Designing a minibinder against a HicB-like antitoxin

The target is a HicB-like antitoxin domain-containing protein from Eubacteriales: MKYEFEVYQMQVEDHLFWVARSKILKGCLGQGDTAEDAIKELEINEEEWIDTATVCGIPVPAPTVHSQYAYSGKVSLRFSPFTHEEASNNAKALNISLNQYINDAIVYYNALNKNKSQLQRELFESEGSLHLPGK

The starting binder has 92 residues: DYIEEFILAEFLRLRGEGFSDNELIIFGRDKDLGPSIIARYRKDTDDLEIVHGASFSSEDREVIYRGKGDSEEELEKAREALRAFLEEVRRR

In silico complex, binder last:
Amino acid sequence: MKYEFEVYQMQVEDHLFWVARSKILKGCLGQGDTAEDAIKELEINEEEWIDTATVCGIPVPAPTVHSQYAYSGKVSLRFSPFTHEEASNNAKALNISLNQYINDAIVYYNALNKNKSQLQRELFESEGSLHLPGK
Amino acid sequence: DYIEEFILAEFLRLRGEGFSDNELIIFGRDKDLGPSIIARYRKDTDDLEIVHGASFSSEDREVIYRGKGDSEEELEKAREALRAFLEEVRRR
Repeated sequence: MKYEFEVYQMQVEDHLFWVARSKILKGCLGQGDTAEDAIKELEINEEEWIDTATVCGIPVPAPTVHSQYAYSGKVSLRFSPFTHEEASNNAKALNISLNQYINDAIVYYNALNKNKSQLQRELFESEGSLHLPGK
Repeated sequence: DYIEEFILAEFLRLRGEGFSDNELIIFGRDKDLGPSIIARYRKDTDDLEIVHGASFSSEDREVIYRGKGDSEEELEKAREALRAFLEEVRRR
């Protein structure tokens, strides 16, 4: 199932049955004697909804089950002329583009911050044992 | 009975919320019918068509209802057409 949905019981006259409704694909529903059956029918109808919407020219919404990436990776940067010159020269020395150099620098800095945070947690746990010669 | 209840209830709910596209497509499935029940509504013409088939344009589709969608009288006709179709299928 690619899209968020809800499941509920519905009663008509003396009959109780289950409905699965897509919260994103408007009008996409499934029905069954059990919640599992309703969900299975909804899953089949989800694919058919997408196909029919495509043929009819109706926009298909992005899935609510998390997309792989929330950010485009495109951003405008403004930095000092000195920093720009250093980055450009270093990228040339490494035979890579300025964009690649900047990406590598961000990856490196992110890794540095992750390790710093991990070390702080480990030191906190070790201090619970309290063995300190150098306070 | 049951499929016409949630197909038409969903249509009324979405119409009440409002929608920006010219078309609204509603899918439901009943285990006894096999393929889906599909309702297509066009806002600019007020046309409502309800079919039974694997997709709205499949060659095995059966038209259940073709008419208007924006009055209680027309919706009652759609409901009765769905009931009649379901009763026919149960006799097969």

The site spans target strands carrying Val12, Phe17, Leu29 and Gln31, a helix running from Asp37 to Cys56, and nearby loops. All structures and binding outcomes here are computational predictions, not measurements. Each variant is compared with the parent sequence, the best design so far. Changed residues always belong to the binder.

1. Q: What does p.Glu23Ile do in the first strand, where the starting design's uncertain placement leaves no contacts to assign? A: It is expected to enhance affinity and is carried forward. Ile23 rests against target Ile58, a hydrophobic neighbor that probably suits it better than a carboxylate.

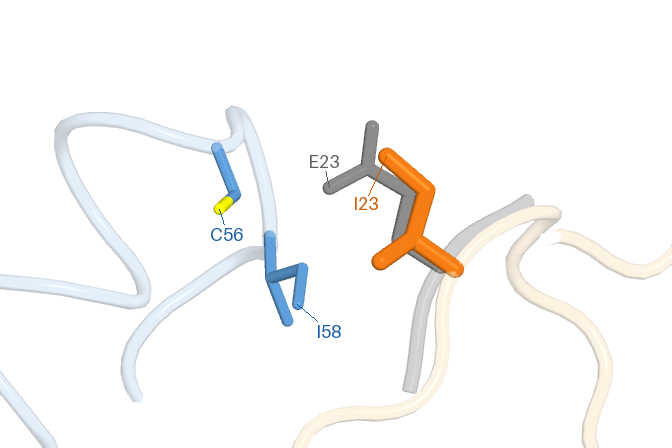
The p.Glu23Ile change near target Cys56 and Ile58, with the old side chain gray, the new one orange and target residues blue. Each close-up shows one of several predicted models, with close polar atoms joined by dashes; the text goes by what most predictions agree on, which may be fewer bonds.

2. Q: Nearby Ile25 lies against target Thr52 and Ile58. How does p.Ile25Tyr fare? A: The calculation disfavors it, and the binder can no longer be placed reliably. The ring may be too bulky for this spot.

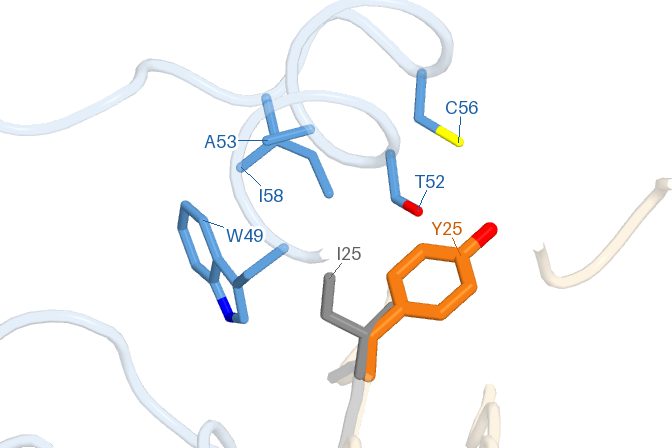
The p.Ile25Tyr change with target Trp49, Thr52, Cys56 and Ile58.

3. Q: Strand residue Arg29 pairs its backbone with target Gln31, touches Ile44 and Asn45, and forms a salt bridge with Glu41. What follows from p.Arg29Tyr? A: Affinity is expected to fall. Tyrosine still reaches Gln31 and Glu41, but the salt bridge and other helix contacts go, as does binder Ser36's bond to target Asn45. This acidic surface seems to prefer a long, positive side chain.

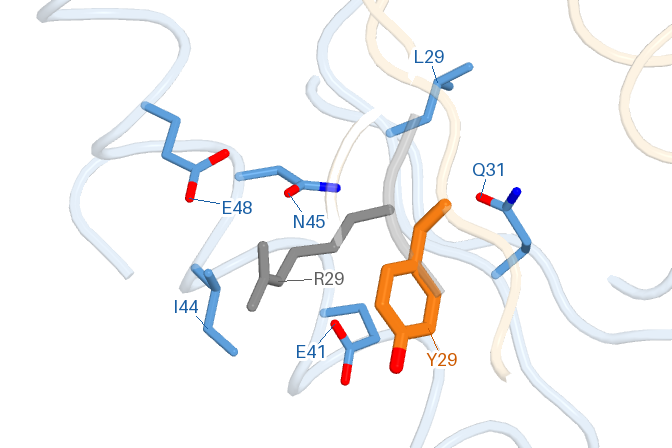
The p.Arg29Tyr change with target Gln31, Glu41, Ile44 and Asn45.

4. Q: Leu75, in the second helix, has no lasting contact with the target. What about p.Leu75Glu? A: It is disfavored by the calculation. Glu75 makes no lasting contact either, though binder Arg29 loses its packing against target Glu41. The contacts offer little explanation; the charge might unsettle the binder's own fold.

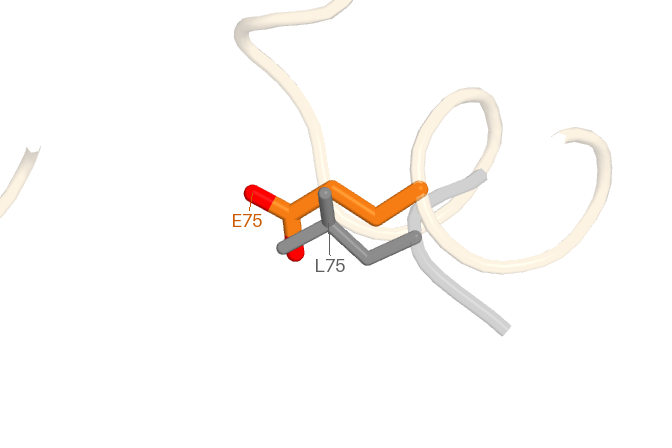
The p.Leu75Glu change, with no target residue close enough to draw.

5. Q: Strand residue Ile26 touches target Gly27. What is the effect of p.Ile26Glu? A: It is expected to reduce affinity. Glu26 lies against target Asn45 and Glu48, where like charges probably repel. Binder Gly28 gains a backbone bond to target Gln31, but binder Arg29 and Ser36 lose some contact with the target helix.

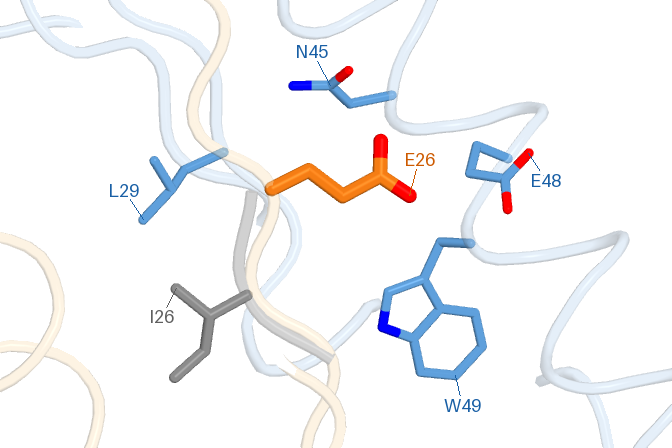
The p.Ile26Glu change near target Asn45 and Glu48, with the old binder laid onto the new pose.

6. Q: In the first helix, Tyr2 contacts target Val12, His15 and Phe17 and hydrogen-bonds to His15. How does p.Tyr2His compare? A: The calculation disfavors it and finds no dependable binding position. A smaller, more polar ring may cover this patch poorly.

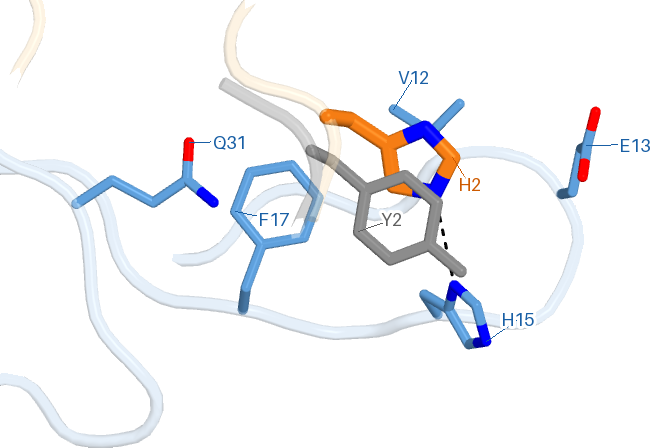
The p.Tyr2His change with target Val12, His15 and Phe17.

7. Q: Ser36, in the second strand, hydrogen-bonds to target Asn45 and Glu48. What happens with p.Ser36Gly? A: Weaker binding is predicted. Glycine keeps no stable contact, presumably because it lacks the hydroxyl, and it may also loosen the strand.

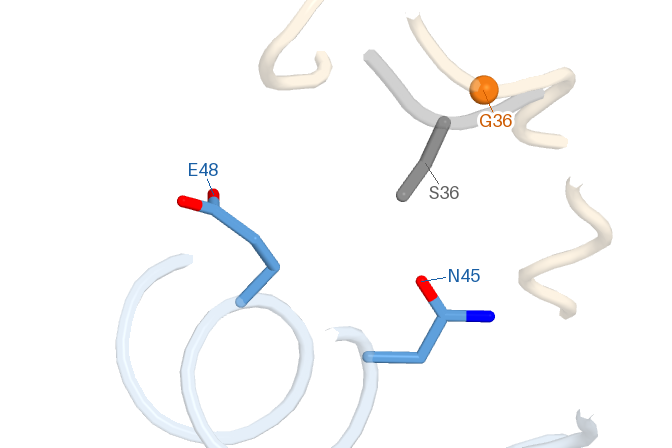
The p.Ser36Gly change with target Asn45 and Glu48.

8. Q: Among the loop residues, Asp1 has no persistent target contact and Ser55 grazes target Thr52. What does p.Asp1Tyr + p.Ser55Lys do? A: Expected affinity is about the same, and the parent sequence stays. Tyr1 remains unengaged and Lys55 only brushes target Glu48 and Asp51, although binder Tyr2 gains a hydrogen bond to target Gln31. Both positions appear peripheral.

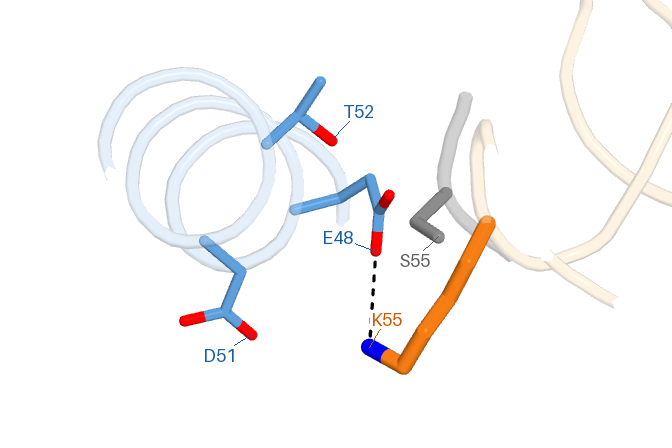
The p.Ser55Lys change with target Glu48, Asp51 and Thr52.

9. Q: How does p.Tyr2Gln fare, replacing the ring that meets target Val12, His15 and Phe17? A: It is expected to reduce affinity, and the placement becomes uncertain. Glutamine and histidine can both hydrogen-bond, so tyrosine's broad ring is probably what is missed.

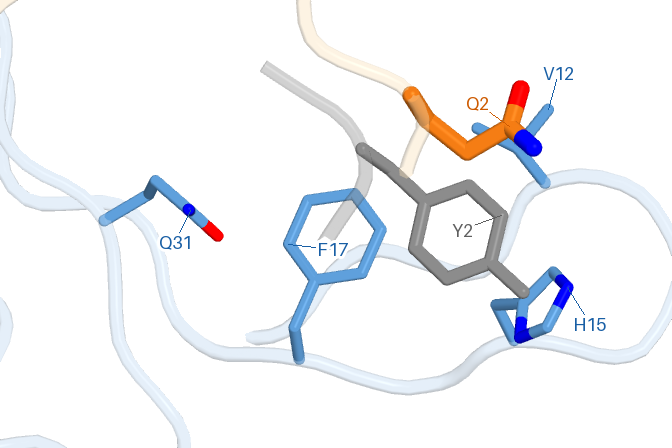
The p.Tyr2Gln change with target Val12, His15 and Phe17.

10. Q: Glu10, in the first helix, forms a salt bridge with target Arg21 and touches target Leu29. What comes of p.Glu10Lys? A: The calculation disfavors it, and no reliable arrangement emerges. Reversing the charge likely turns attraction to Arg21 into repulsion.

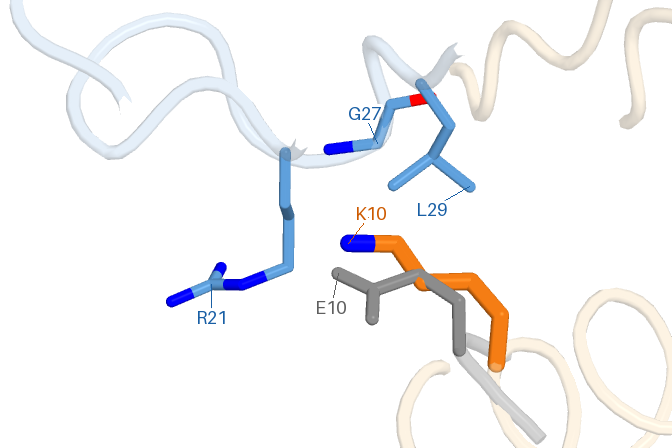
The p.Glu10Lys change near target Arg21 and Leu29, with the variant laid onto the earlier design's pose.

11. Q: Strand residue Asp30 touches and hydrogen-bonds to target Gln31, while Ser36 bonds to target Asn45 and Glu48. What about p.Asp30Val + p.Ser36Thr? A: The pair is expected to reduce affinity and leaves the docking in doubt. Valine cannot make aspartate's side-chain bond, and threonine's methyl might crowd its neighbors, but their effects cannot be separated.

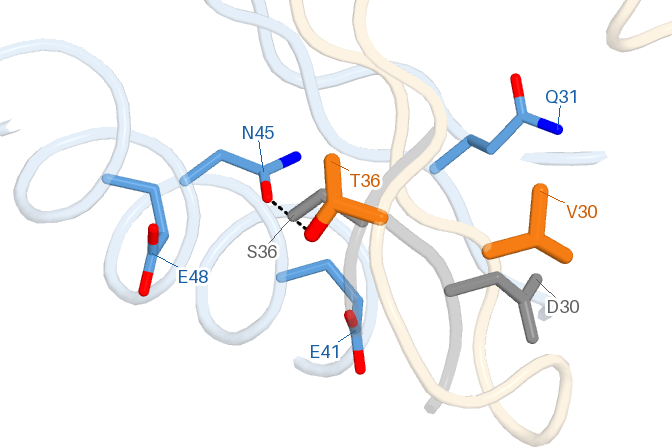
The p.Asp30Val + p.Ser36Thr changes with target Gln31, Glu41, Asn45 and Glu48.

12. Q: Leu14, in the first helix, rests on target Lys26, and Arg29 engages target Gln31, Glu41, Ile44 and Asn45. How does p.Leu14Asp + p.Arg29Leu compare? A: It is strongly disfavored by the calculation, with no trustworthy placement. Leucine, like tyrosine earlier, cannot form the Glu41 salt bridge, and aspartate offers little nonpolar surface. Either change or both could be responsible.

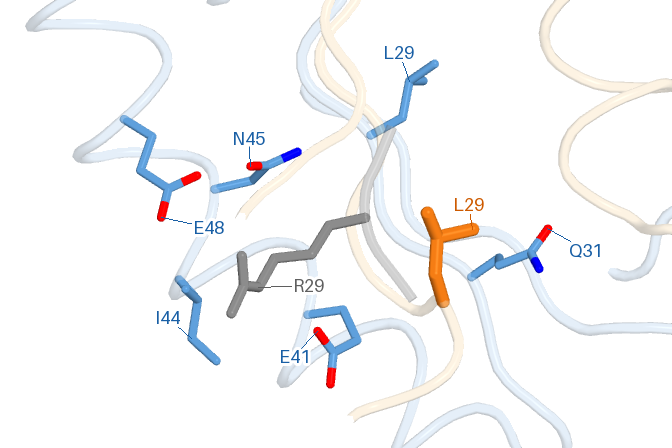
The p.Arg29Leu change near target Gln31, Glu41 and Asn45, with the variant laid onto the earlier design's pose.

13. Q: Phe6, in the first helix, sits against target Met10, Val19 and Leu29. What does p.Phe6Leu do? A: Predicted affinity hardly moves, so the parent sequence is retained. Leucine keeps Val19 and Leu29 and trades Met10 for Gln31, suggesting that an aromatic ring is dispensable here.

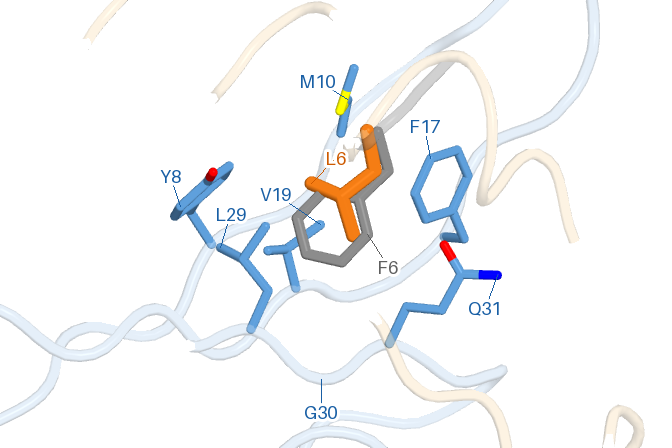
The p.Phe6Leu change with target Met10, Val19, Leu29 and Gln31.

14. Q: What follows from p.Glu10Pro, at the residue that meets target Arg21 and Leu29? A: Affinity is expected to drop sharply, and the binder has no well-defined position. Like lysine, proline removes the negative charge; it probably also distorts the helix, which could explain the larger penalty.

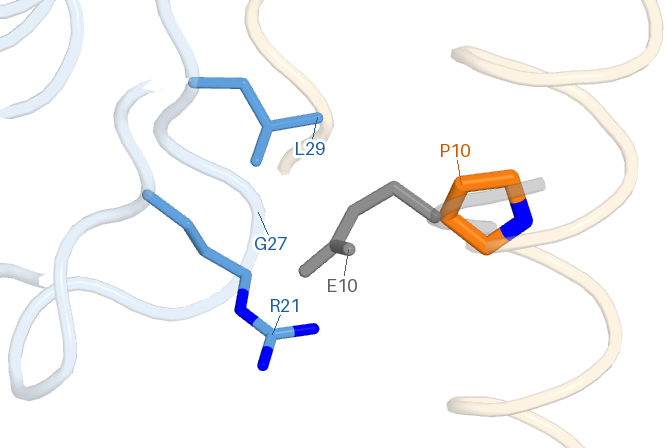
The p.Glu10Pro change with target Arg21, Gly27 and Leu29.

15. Q: Strand residue Phe27 pairs its backbone with target Gly27 and Leu29 and lies against Asn45, Glu48, Trp49 and Thr52. Loop residue Phe56 skims target Thr52. How does p.Phe27Gln + p.Phe56Leu fare? A: The calculation favors the pair, which joins the parent sequence. Gln27 keeps the pairing and the Trp49 contact and adds hydrogen bonds to Asn45 and Thr52, while Leu56 settles against Thr52. Binder Ile23 reaches target Cys56 and binder Arg29 pairs with target Leu29, though binder Ser36 loses its Asn45 bond. An amide plausibly suits this partly polar surface, but neither change is tested alone.

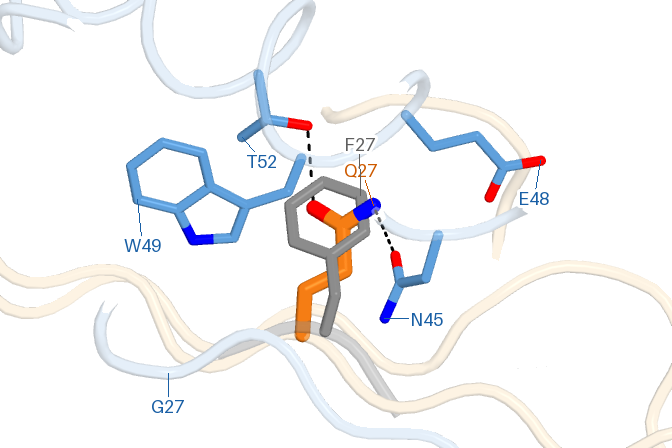
The p.Phe27Gln change with target Gly27, Asn45, Trp49 and Thr52.

16. Q: Strand residue Gly28 makes only glancing contact with target Leu29 and Asn45. What is the effect of p.Gly28Ile? A: It is expected to enhance affinity greatly and is kept. Ile28 nestles against target Leu29 and Gln31, probably filling empty space and stiffening the strand. Binder Lys31 now pairs its backbone with target Gln31, and binder Leu56 gains a backbone bond to target Thr52. In the first helix, binder Phe6, Glu10 and Leu14 shed some packing, and Glu5 approaches the like-charged target Glu13.

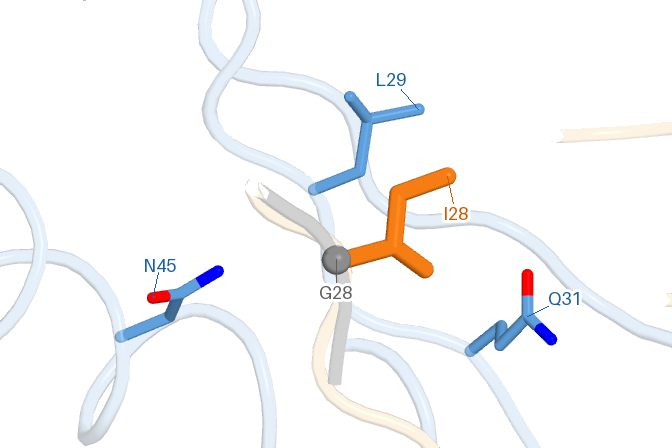
The p.Gly28Ile change with target Leu29, Gln31 and Asn45.

17. Q: Phe6 now contacts target Met10, Phe17, Val19 and Leu29. What happens with p.Phe6Val? A: The calculation is essentially indifferent, and the change is not adopted. Valine keeps all but Leu29. Binder Glu10, Arg13 and Leu14 gain packing, while binder Arg29 and Leu56 lose some contact. As with leucine, a smaller hydrophobic side chain seems sufficient.

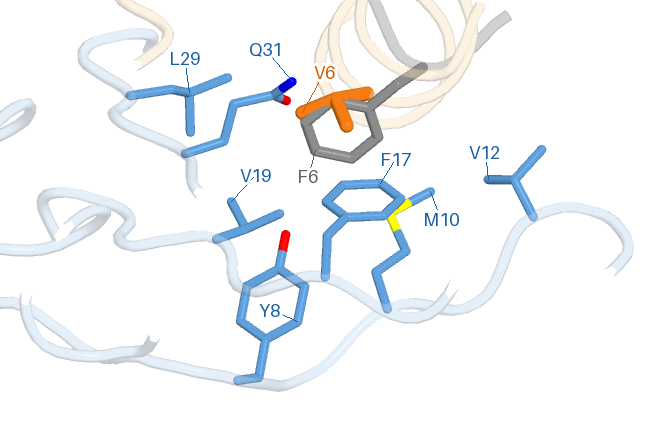
The p.Phe6Val change with target Met10, Phe17, Val19 and Leu29.

The best design, p.Glu23Ile + p.Phe27Gln + p.Gly28Ile + p.Phe56Leu, has a confidently modelled interface and is strongly favored over the start: DYIEEFILAEFLRLRGEGFSDNILIIQIRDKDLGPSIIARYRKDTDDLEIVHGASLSSEDREVIYRGKGDSEEELEKAREALRAFLEEVRRR

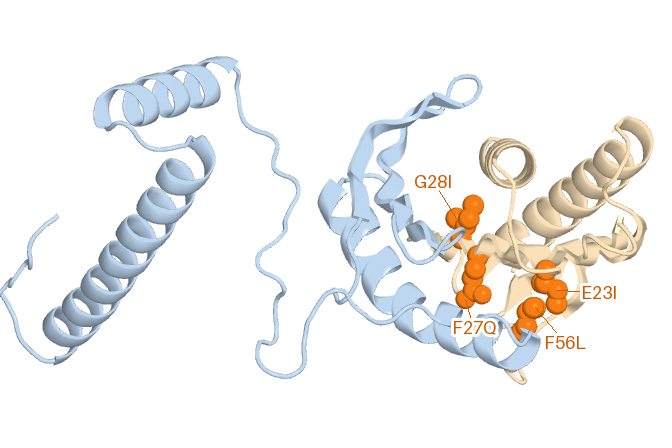
The final complex, with the target pale blue, the binder pale orange and side chains that differ from the start as orange spheres.

The predictions favor a binder strand that pairs with the backbone of target Gly27, Leu29 and Gln31. Along it, they favor isoleucines at binder positions 23 and 25 by target Ile58, and at 28 over target Leu29. Binder Arg29 supplies a positive charge for target Glu41 and Glu48, and Asp30 bonds to target Gln31. Binder Gln27 and Leu56, supported only as a pair, meet the target helix around Thr52.

In the binder's first helix, the predictions favor tyrosine at 2 and glutamate at 10, although the latter's salt bridge is absent from the final model. Position 6 accepts hydrophobic side chains of several sizes.

They argue against extra bulk at binder position 25, an acid at 26, an uncharged residue at 29, lysine or proline at 10, glycine at 36, and glutamate at 75, even though that position lies away from the interface.